# Fitting a minibinder to an arginine-rich MarR-type surface

This site on an HTH marR-type domain-containing protein poses a mixed chemical problem. Its aromatic and aliphatic side chains lie among arginines, so a binder has to cover greasy surface while leaving the neighbouring charges either paired or in water.

The target sequence is: MTDRRLAISAWESLFRAQHEILREISGDFGEDELTQAEYDVLLTVVRGDDNSARLRDVTANMLISQPSVSRLVDRMVARDLISKCVDPLDGRGAIVRATERGAAAFRRLATVHGRSIAERMSVLSDDELAQLQQLTAKLRGA

The starting minibinder, 78 residues long, is: MTEEQKRLLDFLKFLKKQAEELIEQIKNNEDYADIPEDKLEFVKINGRFIVEVFEEEFPDADESAKELIKEYKEFFYS

Predicted structure:
């Protein structure tokens, strides 16, 4: 049987850690390159086939509302970081694709950001990091 | 005040600090305010949840704790 108070305490600990770590690594971002939100869009897009993703998949990977994702995507199109077109298989959907400029900006920032993440997470041993992945996958239903 | 009451009140203090930082971001950057606005709503939802947990678990908390909860409730339900 799950101890309710322990479960809430564990959730609080996870919430604190997520917010504190995010604040510490967010210094890697700025308007002169990519904001954190722009980076997160590109993360989904460049992992997709042909540097592209469906807008619904971008939305699903972000923790902000669909209208906010849509406005962010339009701002990124205006900055020539991505392009957007109608999904040829679903006329109500859109495909988002990284431009050469967007992909290059993502790659430069991904190297810096990856180092920041690795340094911050180094308070945990490799075994502890593996356990964290396993526990968080379990929380997500994997 | 019990240790569990103190822990929940401390977490409410943390959540309020996060919300205040997001409110400041909204004030300072109109062009991108919608993103911290979404994050602020998420923080407020969690603050309301913890207020509800406190009120449900500790209806007989002392007066100083009840006053703090009232202040957090006013903040997170605003």
């Amino acid at each position: 049987m799950t101890d309710r108070r322990l479960a809430i305490s564990a959730w609080e600990s996870l919430f604190r850690a997520q917010h504190e770590i995010l604040r510490e690594i967010s210094g890697d971002f700025g308007e002169d390159e990519l904001t954190q939100a722009e980076y997160d869009v590109l993360l989904t897009v460049v992992r997709g086939d042909d540097n592209s993703a469906r807008l619904r998949d971008v939305t699903a990977n972000m923790l902000i509302s669909q209208p906010s994702v849509s406005r962010l995507v339009d701002r990124m199109v205006a900055r020539d970081l991505i392009s957007k077109c109608v999904d040829p298989l679903d006329g109500r959907g859109a495909i988002v694709r990284a431009t050469e400029r967007g992909a290059a900006a993502f790659r430069r920032l991904a190297t810096v950001h990856g180092r920041s993440i690795a340094e911050r997470m180094s308070v945990l041993s490799d075994d502890e990091l593996a356990q964290l992945q396993q526990l968080t996958a379990k929380l997500r239903g994997a | 005040m019990t240790e569990e009451q103190k822990r929940l009140l401390d977490f409410l203090k943390f959540l309020k600090k996060q919300a205040e930082e997001l409110i400041e971001q909204i004030k300072n950057n109109e062009d991108y305010a919608d993103i911290p606005e979404d994050k602020l709503e998420f923080v407020k939802i969690n603050g309301r949840f913890i207020v509800e947990v406190f009120e449900e678990e500790f209806p007989d908390a002392d007066e100083s704790a009840k006053e703090l909860i009232k202040e957090y409730k006013e903040f997170f339900y605003s």

All structures and binding effects here are computed, and only experiments could confirm them.

At the start, the binder's first helix lays F11, F14 and L15 around target F15. Its second helix runs from D34 and I35, beside target R71 and L72, to E56 and E57, beside target R4. Each design is made from the running best, initially this starting sequence, and compared with it.

## I35L

I35L is predicted to be damaging. Binder I35, early in the second helix, rests against target I64 and L72, and with leucine the binder cannot be placed reliably. The two side chains are alike in size and hydrophobicity, so the position of the branch may matter here.

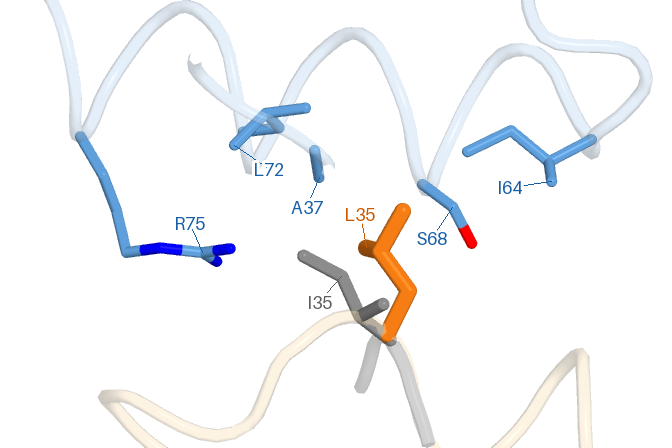
Binder I35L near target I64, S68 and L72, with the old side chain in gray, the new one in orange and target residues in blue. In every panel, a dashed line is a polar contact in that particular model; the text counts only contacts that most of the models share.

## R7H/V53Y/E56R

Computed binding goes down with R7H/V53Y/E56R. Originally, binder R7 grazes target S9 and E12, binder V53 covers target I8, and binder E56 forms a salt bridge with target R4. The mutant has no dependable pose to inspect. Facing an arginine with another arginine is plausibly repulsive, and tyrosine may crowd the valine's space, but the effects cannot be separated.

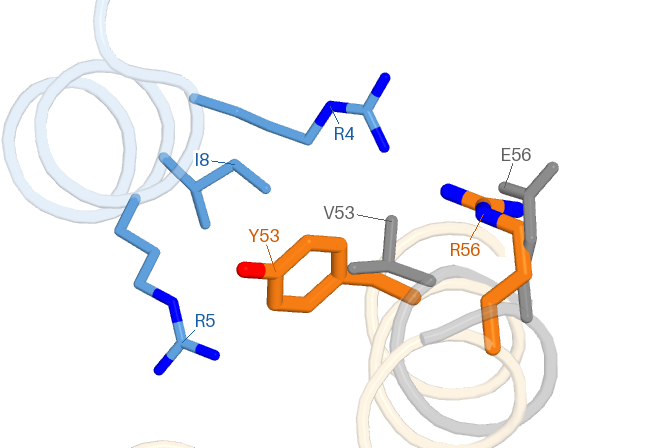
Binder V53Y and E56R with target R4, R5 and I8.

## F14Y/L15Q/D34E

The F14Y/L15Q/D34E design is inferior by the score. Binder F14 and L15 normally meet target F15, while binder D34 pairs with target R71 and R75. After mutation the docking is uncertain. Added polarity around the target's phenyl ring could be responsible, as could a longer acid that fits the arginines less well.

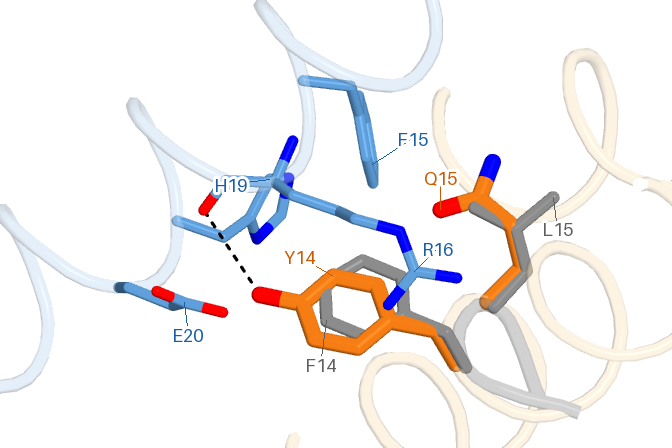
Binder F14Y and L15Q beside target F15, R16, H19 and E20.

## K13E/I45K/F49L

K13E/I45K/F49L is predicted to be tolerated, with no real gain, so the starting sequence remains the running best. Binder positions 13 and 45 have no lasting target contact before or after, which probably explains why they accept changes of charge. Binder F49's marginal contact with target W11 disappears. Binder N46 also leaves target F15, perhaps offset by binder K17 no longer sitting near the like charge of target R23.

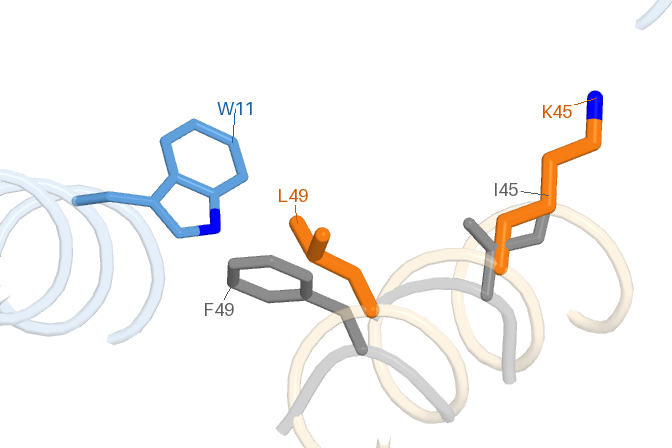
Binder F49L and I45K with target W11.

## Q18A

With Q18A, the modelled interface improves. Binder Q18, in the first helix, leans on target H19, whereas alanine hardly reaches it. The gains appear elsewhere: binder E21 hydrogen-bonds to target H19, and target W11 picks up packing from binder F42 and a hydrogen bond from binder N46. Trimming the glutamine may let the helices settle more snugly. Q18A is carried forward in the new running best.

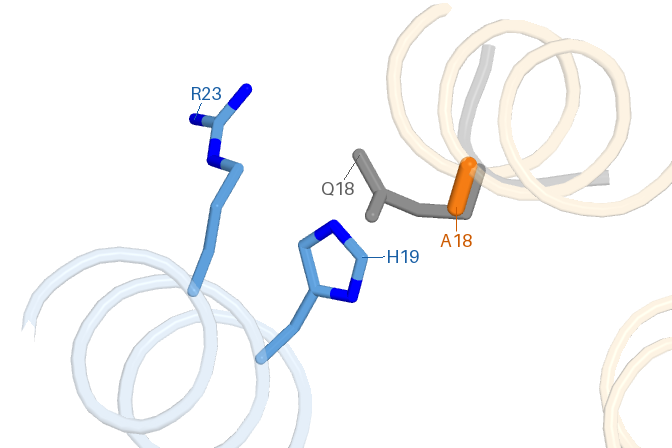
Binder Q18A opposite target H19 and R23.

## F11H

F11H is predicted to diminish binding sharply. Binder F11, in the first helix, lies against target E12, F15 and R16, and the histidine variant yields no trustworthy complex. Histidine keeps a flat ring but is smaller and more polar, probably a poor match for a surface formed by a phenyl ring and the carbon stems of charged residues.

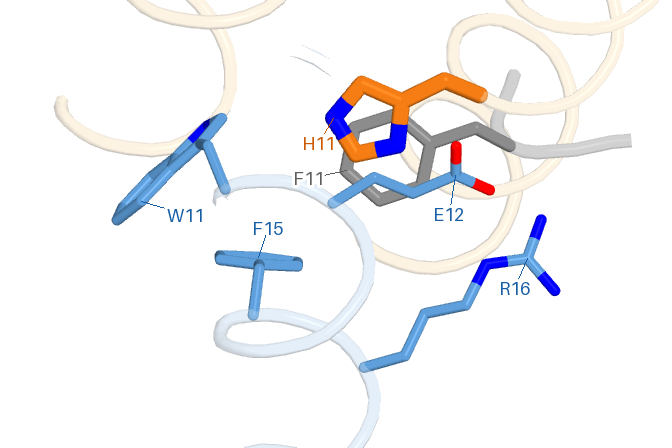
Binder F11H among target W11, E12, F15 and R16.

## E57D

The modelled interface deteriorates with E57D. Binder E57, at the end of the second helix, forms salt bridges with target R4 and R5, while aspartate holds only R4. The charge is unchanged, so the shorter reach is the likely cause. Further along, binder F42 loses target W11 and binder F49 loses target I8.

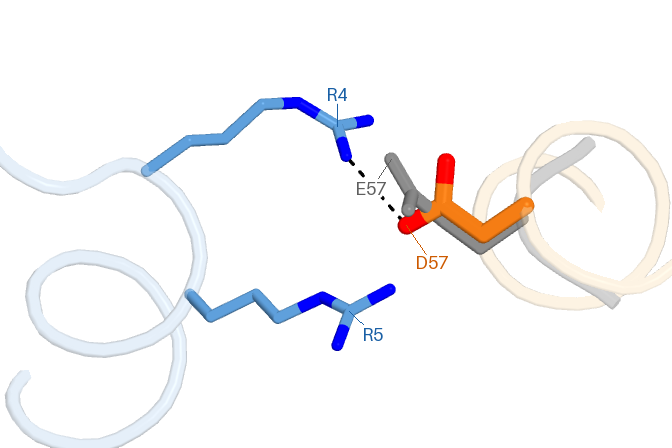
Binder E57D beside target R4 and R5.

## Y32E/N46Q/E57D

Y32E/N46Q/E57D leaves computed binding about level and is not kept. In the binder's loop, E32 retains the tyrosine's contact with target R75 and adds a salt bridge to it, although it approaches the like charge of target E38. Binder Q46 stays on target F15 but lacks the hydrogen bond to target W11, and binder D57 again misses target R5. Since E57D alone is unfavorable, the other two mutations together seem to compensate.

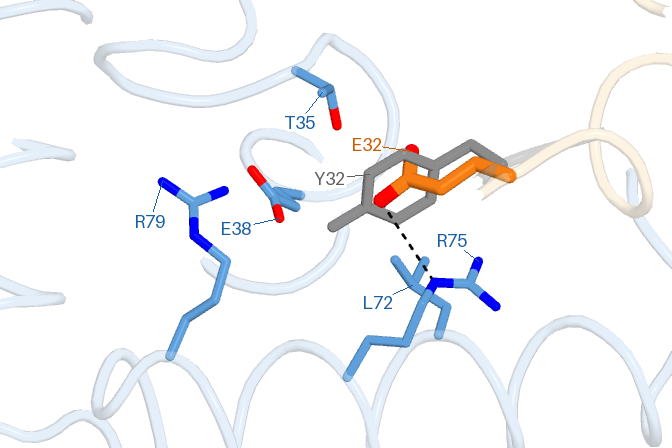
Binder Y32E with target T35, E38, L72, R75 and R79.

## F11M

Computed binding falls steeply with F11M. Where binder F11 sat against target E12, F15 and R16, no reliable arrangement emerges for methionine. Hydrophobicity alone therefore seems insufficient, and a flexible chain probably cannot replace the broad, rigid face of the ring.

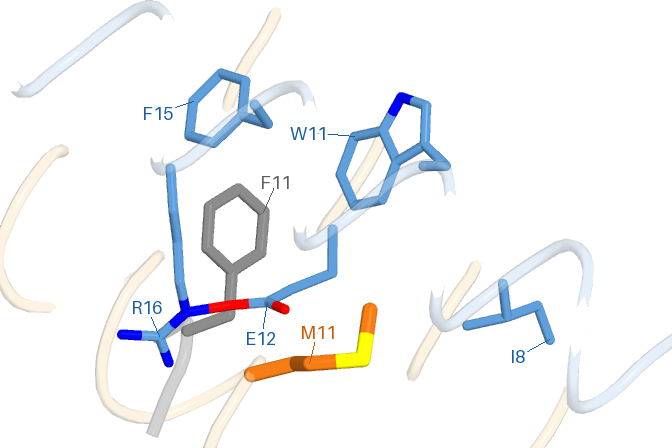
Binder F11M with target I8, W11, E12, F15 and R16.

## D31E

D31E is essentially neutral by the score, and the running best stays as it is. Either acid at this binder loop position only brushes target R75. An extra methylene at the rim apparently finds nothing new to hold.

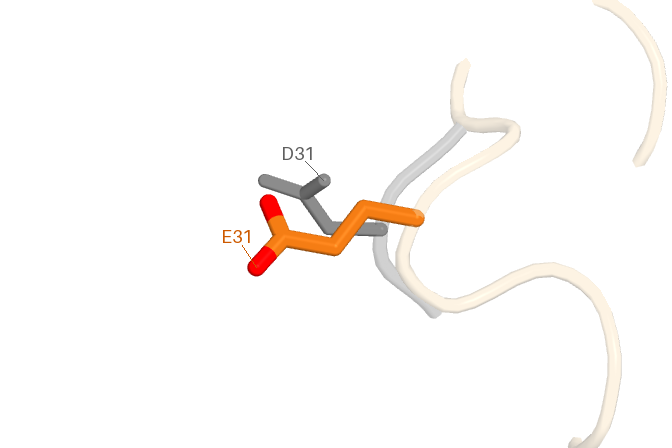
Binder D31E, with no target residue near enough to be drawn.

## I35W

I35W is predicted to diminish binding. The tryptophan keeps the isoleucine's contact with target I64 but loses target L72. Polar links go too: binder D34 to target R75, binder D38 to target S68, and binder E21 to target H19. The bulky indole may push the helix out of position. Together with I35L, this suggests a patch that suits isoleucine's particular shape.

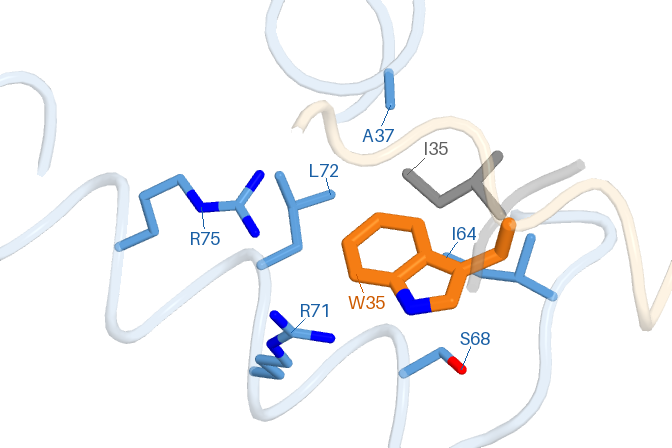
Binder I35W near target I64, S68, R71, L72 and R75.

## E4D/L8Y/E56W

E4D/L8Y/E56W is inferior to the running best by the score. Beforehand, binder E4 lies along target R5, binder L8 skims target E12, and binder E56 pairs with target R4. The mutant's placement is too uncertain to read contacts from. As with E56R, losing the acid opposite target R4 is a reasonable suspect, though neither design isolates it.

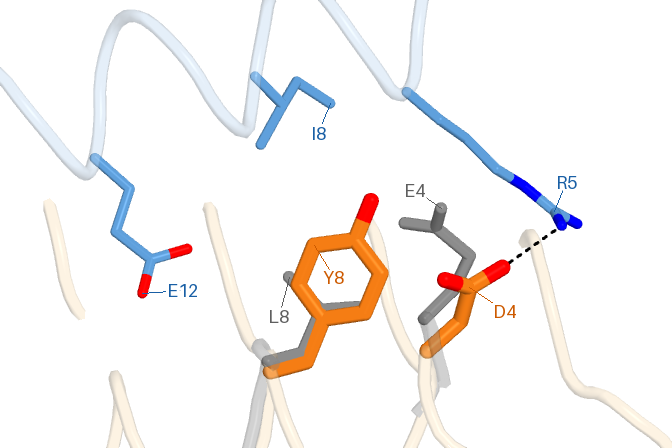
Binder E4D and L8Y with target R5, I8 and E12.

## A18K

A18K is predicted to be severely damaging. Binder A18 only just reaches target H19, and with lysine no convincing complex forms in the model. Lysine restores bulk where removing it helped and brings positive charge toward target R23, so crowding and repulsion may both contribute.

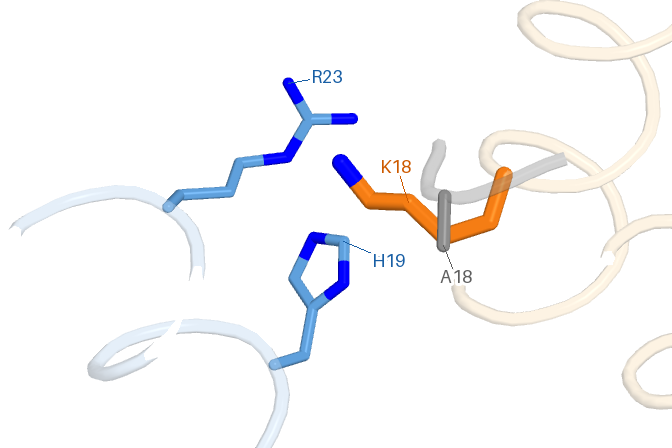
Binder A18K opposite target H19 and R23.

## F11H/F14M/E57L

The modelled interface deteriorates badly with F11H/F14M/E57L. The design gives up the binder's phenyl rings over target F15 and R16, along with its E57 salt bridges to target R4 and R5, and its binding mode is unresolved. F11H alone already causes a large drop, so this says little about F14M or E57L individually.

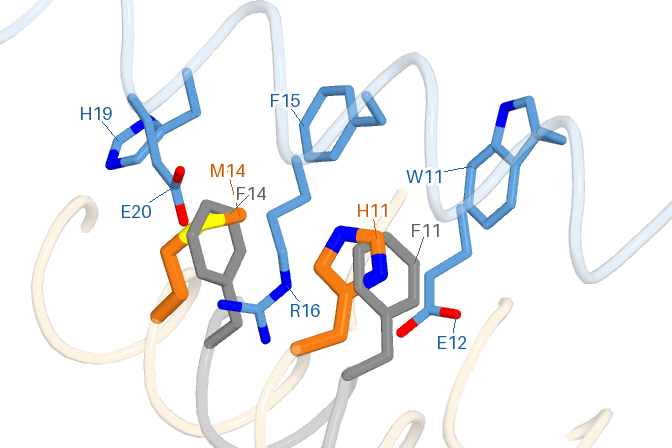
Binder F14M and F11H along target W11, E12, F15, R16, H19 and E20.

## Y32E/P36Y/N46Q

Y32E/P36Y/N46Q is predicted to boost binding greatly, and it joins Q18A in the new running best. Binder Y32 lay against target R75, whereas E32 now contacts and hydrogen-bonds to target T35, despite nearby target E38. Target R75 gains a hydrogen bond to the backbone of binder D31. Binder Q46 preserves the asparagine's hydrogen bond to target W11 and its contact with target F15, while binder F42 loses target W11.

Binder position 36 makes no persistent target contact as either proline or tyrosine. Replacing proline might let the start of the second helix and the adjoining loop rearrange. However, the earlier design with Y32E/N46Q also carried E57D, so no single mutation can take the credit.

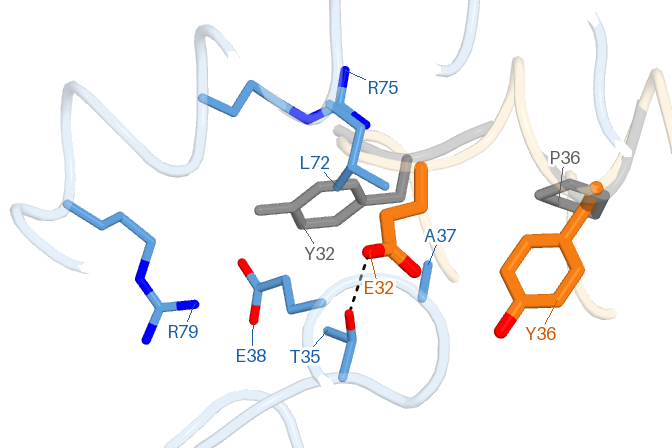
Binder Y32E and P36Y near target T35, E38, L72 and R75.

## R7Q/F11A/E21D

Computed binding goes far down with R7Q/F11A/E21D. Binder Q7 turns the arginine's contact with target S9 into a hydrogen bond, but binder A11 reaches only target E12, losing target F15 and R16. Binder D21 gives up the glutamate's hydrogen bond to target H19 and salt bridge to target R23.

The surroundings shift too: binder F49 and I50 move onto target W11 and binder E4 pairs with target R5, while binder F42, Q46 and F49 lose target F15, W11 and I8, respectively. The missing ring is a likely cause, given the other F11 variants, and the shortened acid may add to it.

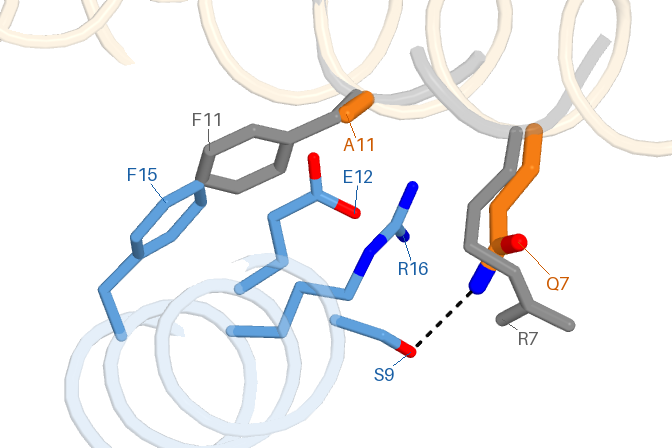
Binder F11A and R7Q with target S9, E12, F15 and R16.

## F11Y/K39G/F42L

By the score, F11Y/K39G/F42L is far inferior. Binder Y11 keeps the phenylalanine's contacts with target E12, F15 and R16. Binder G39 loses the lysine's contact with target I64, and binder L42 leaves target F15 for a glancing approach to target L63. The hydrogen bond from binder Q46 to target W11 also goes. Lost packing, a helix loosened by glycine or an awkward hydroxyl could each contribute.

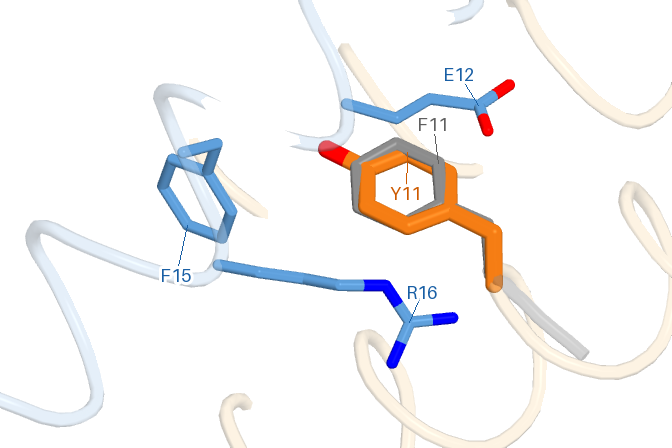
Binder F11Y against target E12, F15 and R16.

## The final design: Q18A/Y32E/P36Y/N46Q

The overall best carries Q18A/Y32E/P36Y/N46Q. It is far superior to the start by the score, and its interface is predicted with confidence.

Its sequence is: MTEEQKRLLDFLKFLKKAAEELIEQIKNNEDEADIYEDKLEFVKIQGRFIVEVFEEEFPDADESAKELIKEYKEFFYS

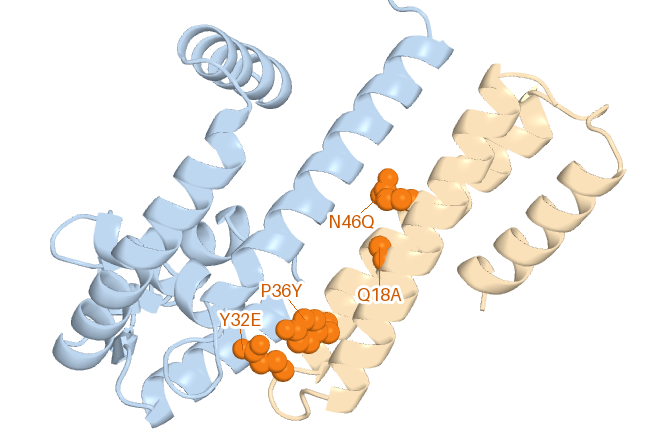
The final complex, with the target in pale blue, the binder in pale orange and side chains that differ from the start as orange spheres.

## What this target wants

The predictions favor a hydrophobic core around target F15, supplied by binder F11, F14, L15 and F42. The evidence is clearest for phenylalanine at position 11, since the others change only in combination. A second patch, target I64 and L72, prefers isoleucine at binder position 35, and binder position 18 does best as a small residue opposite target H19.

Around the core, the models favor acids that reach the target's arginines: binder D10 for target R16, E21 for R23, D34 for R71 and R75, E56 for R4, and E57 for R4 and R5. Only at position 57 is the preference for glutamate's length isolated. Binder E32, Y36 and Q46 are favored as a set, with hydrogen bonds to target T35 and W11.

The predictions argue against replacing binder F11, reshaping I35, shortening E57 or putting a long, positive side chain at position 18. Binder positions 13, 31, 45 and 49 appear more forgiving, at least for the mutations tried.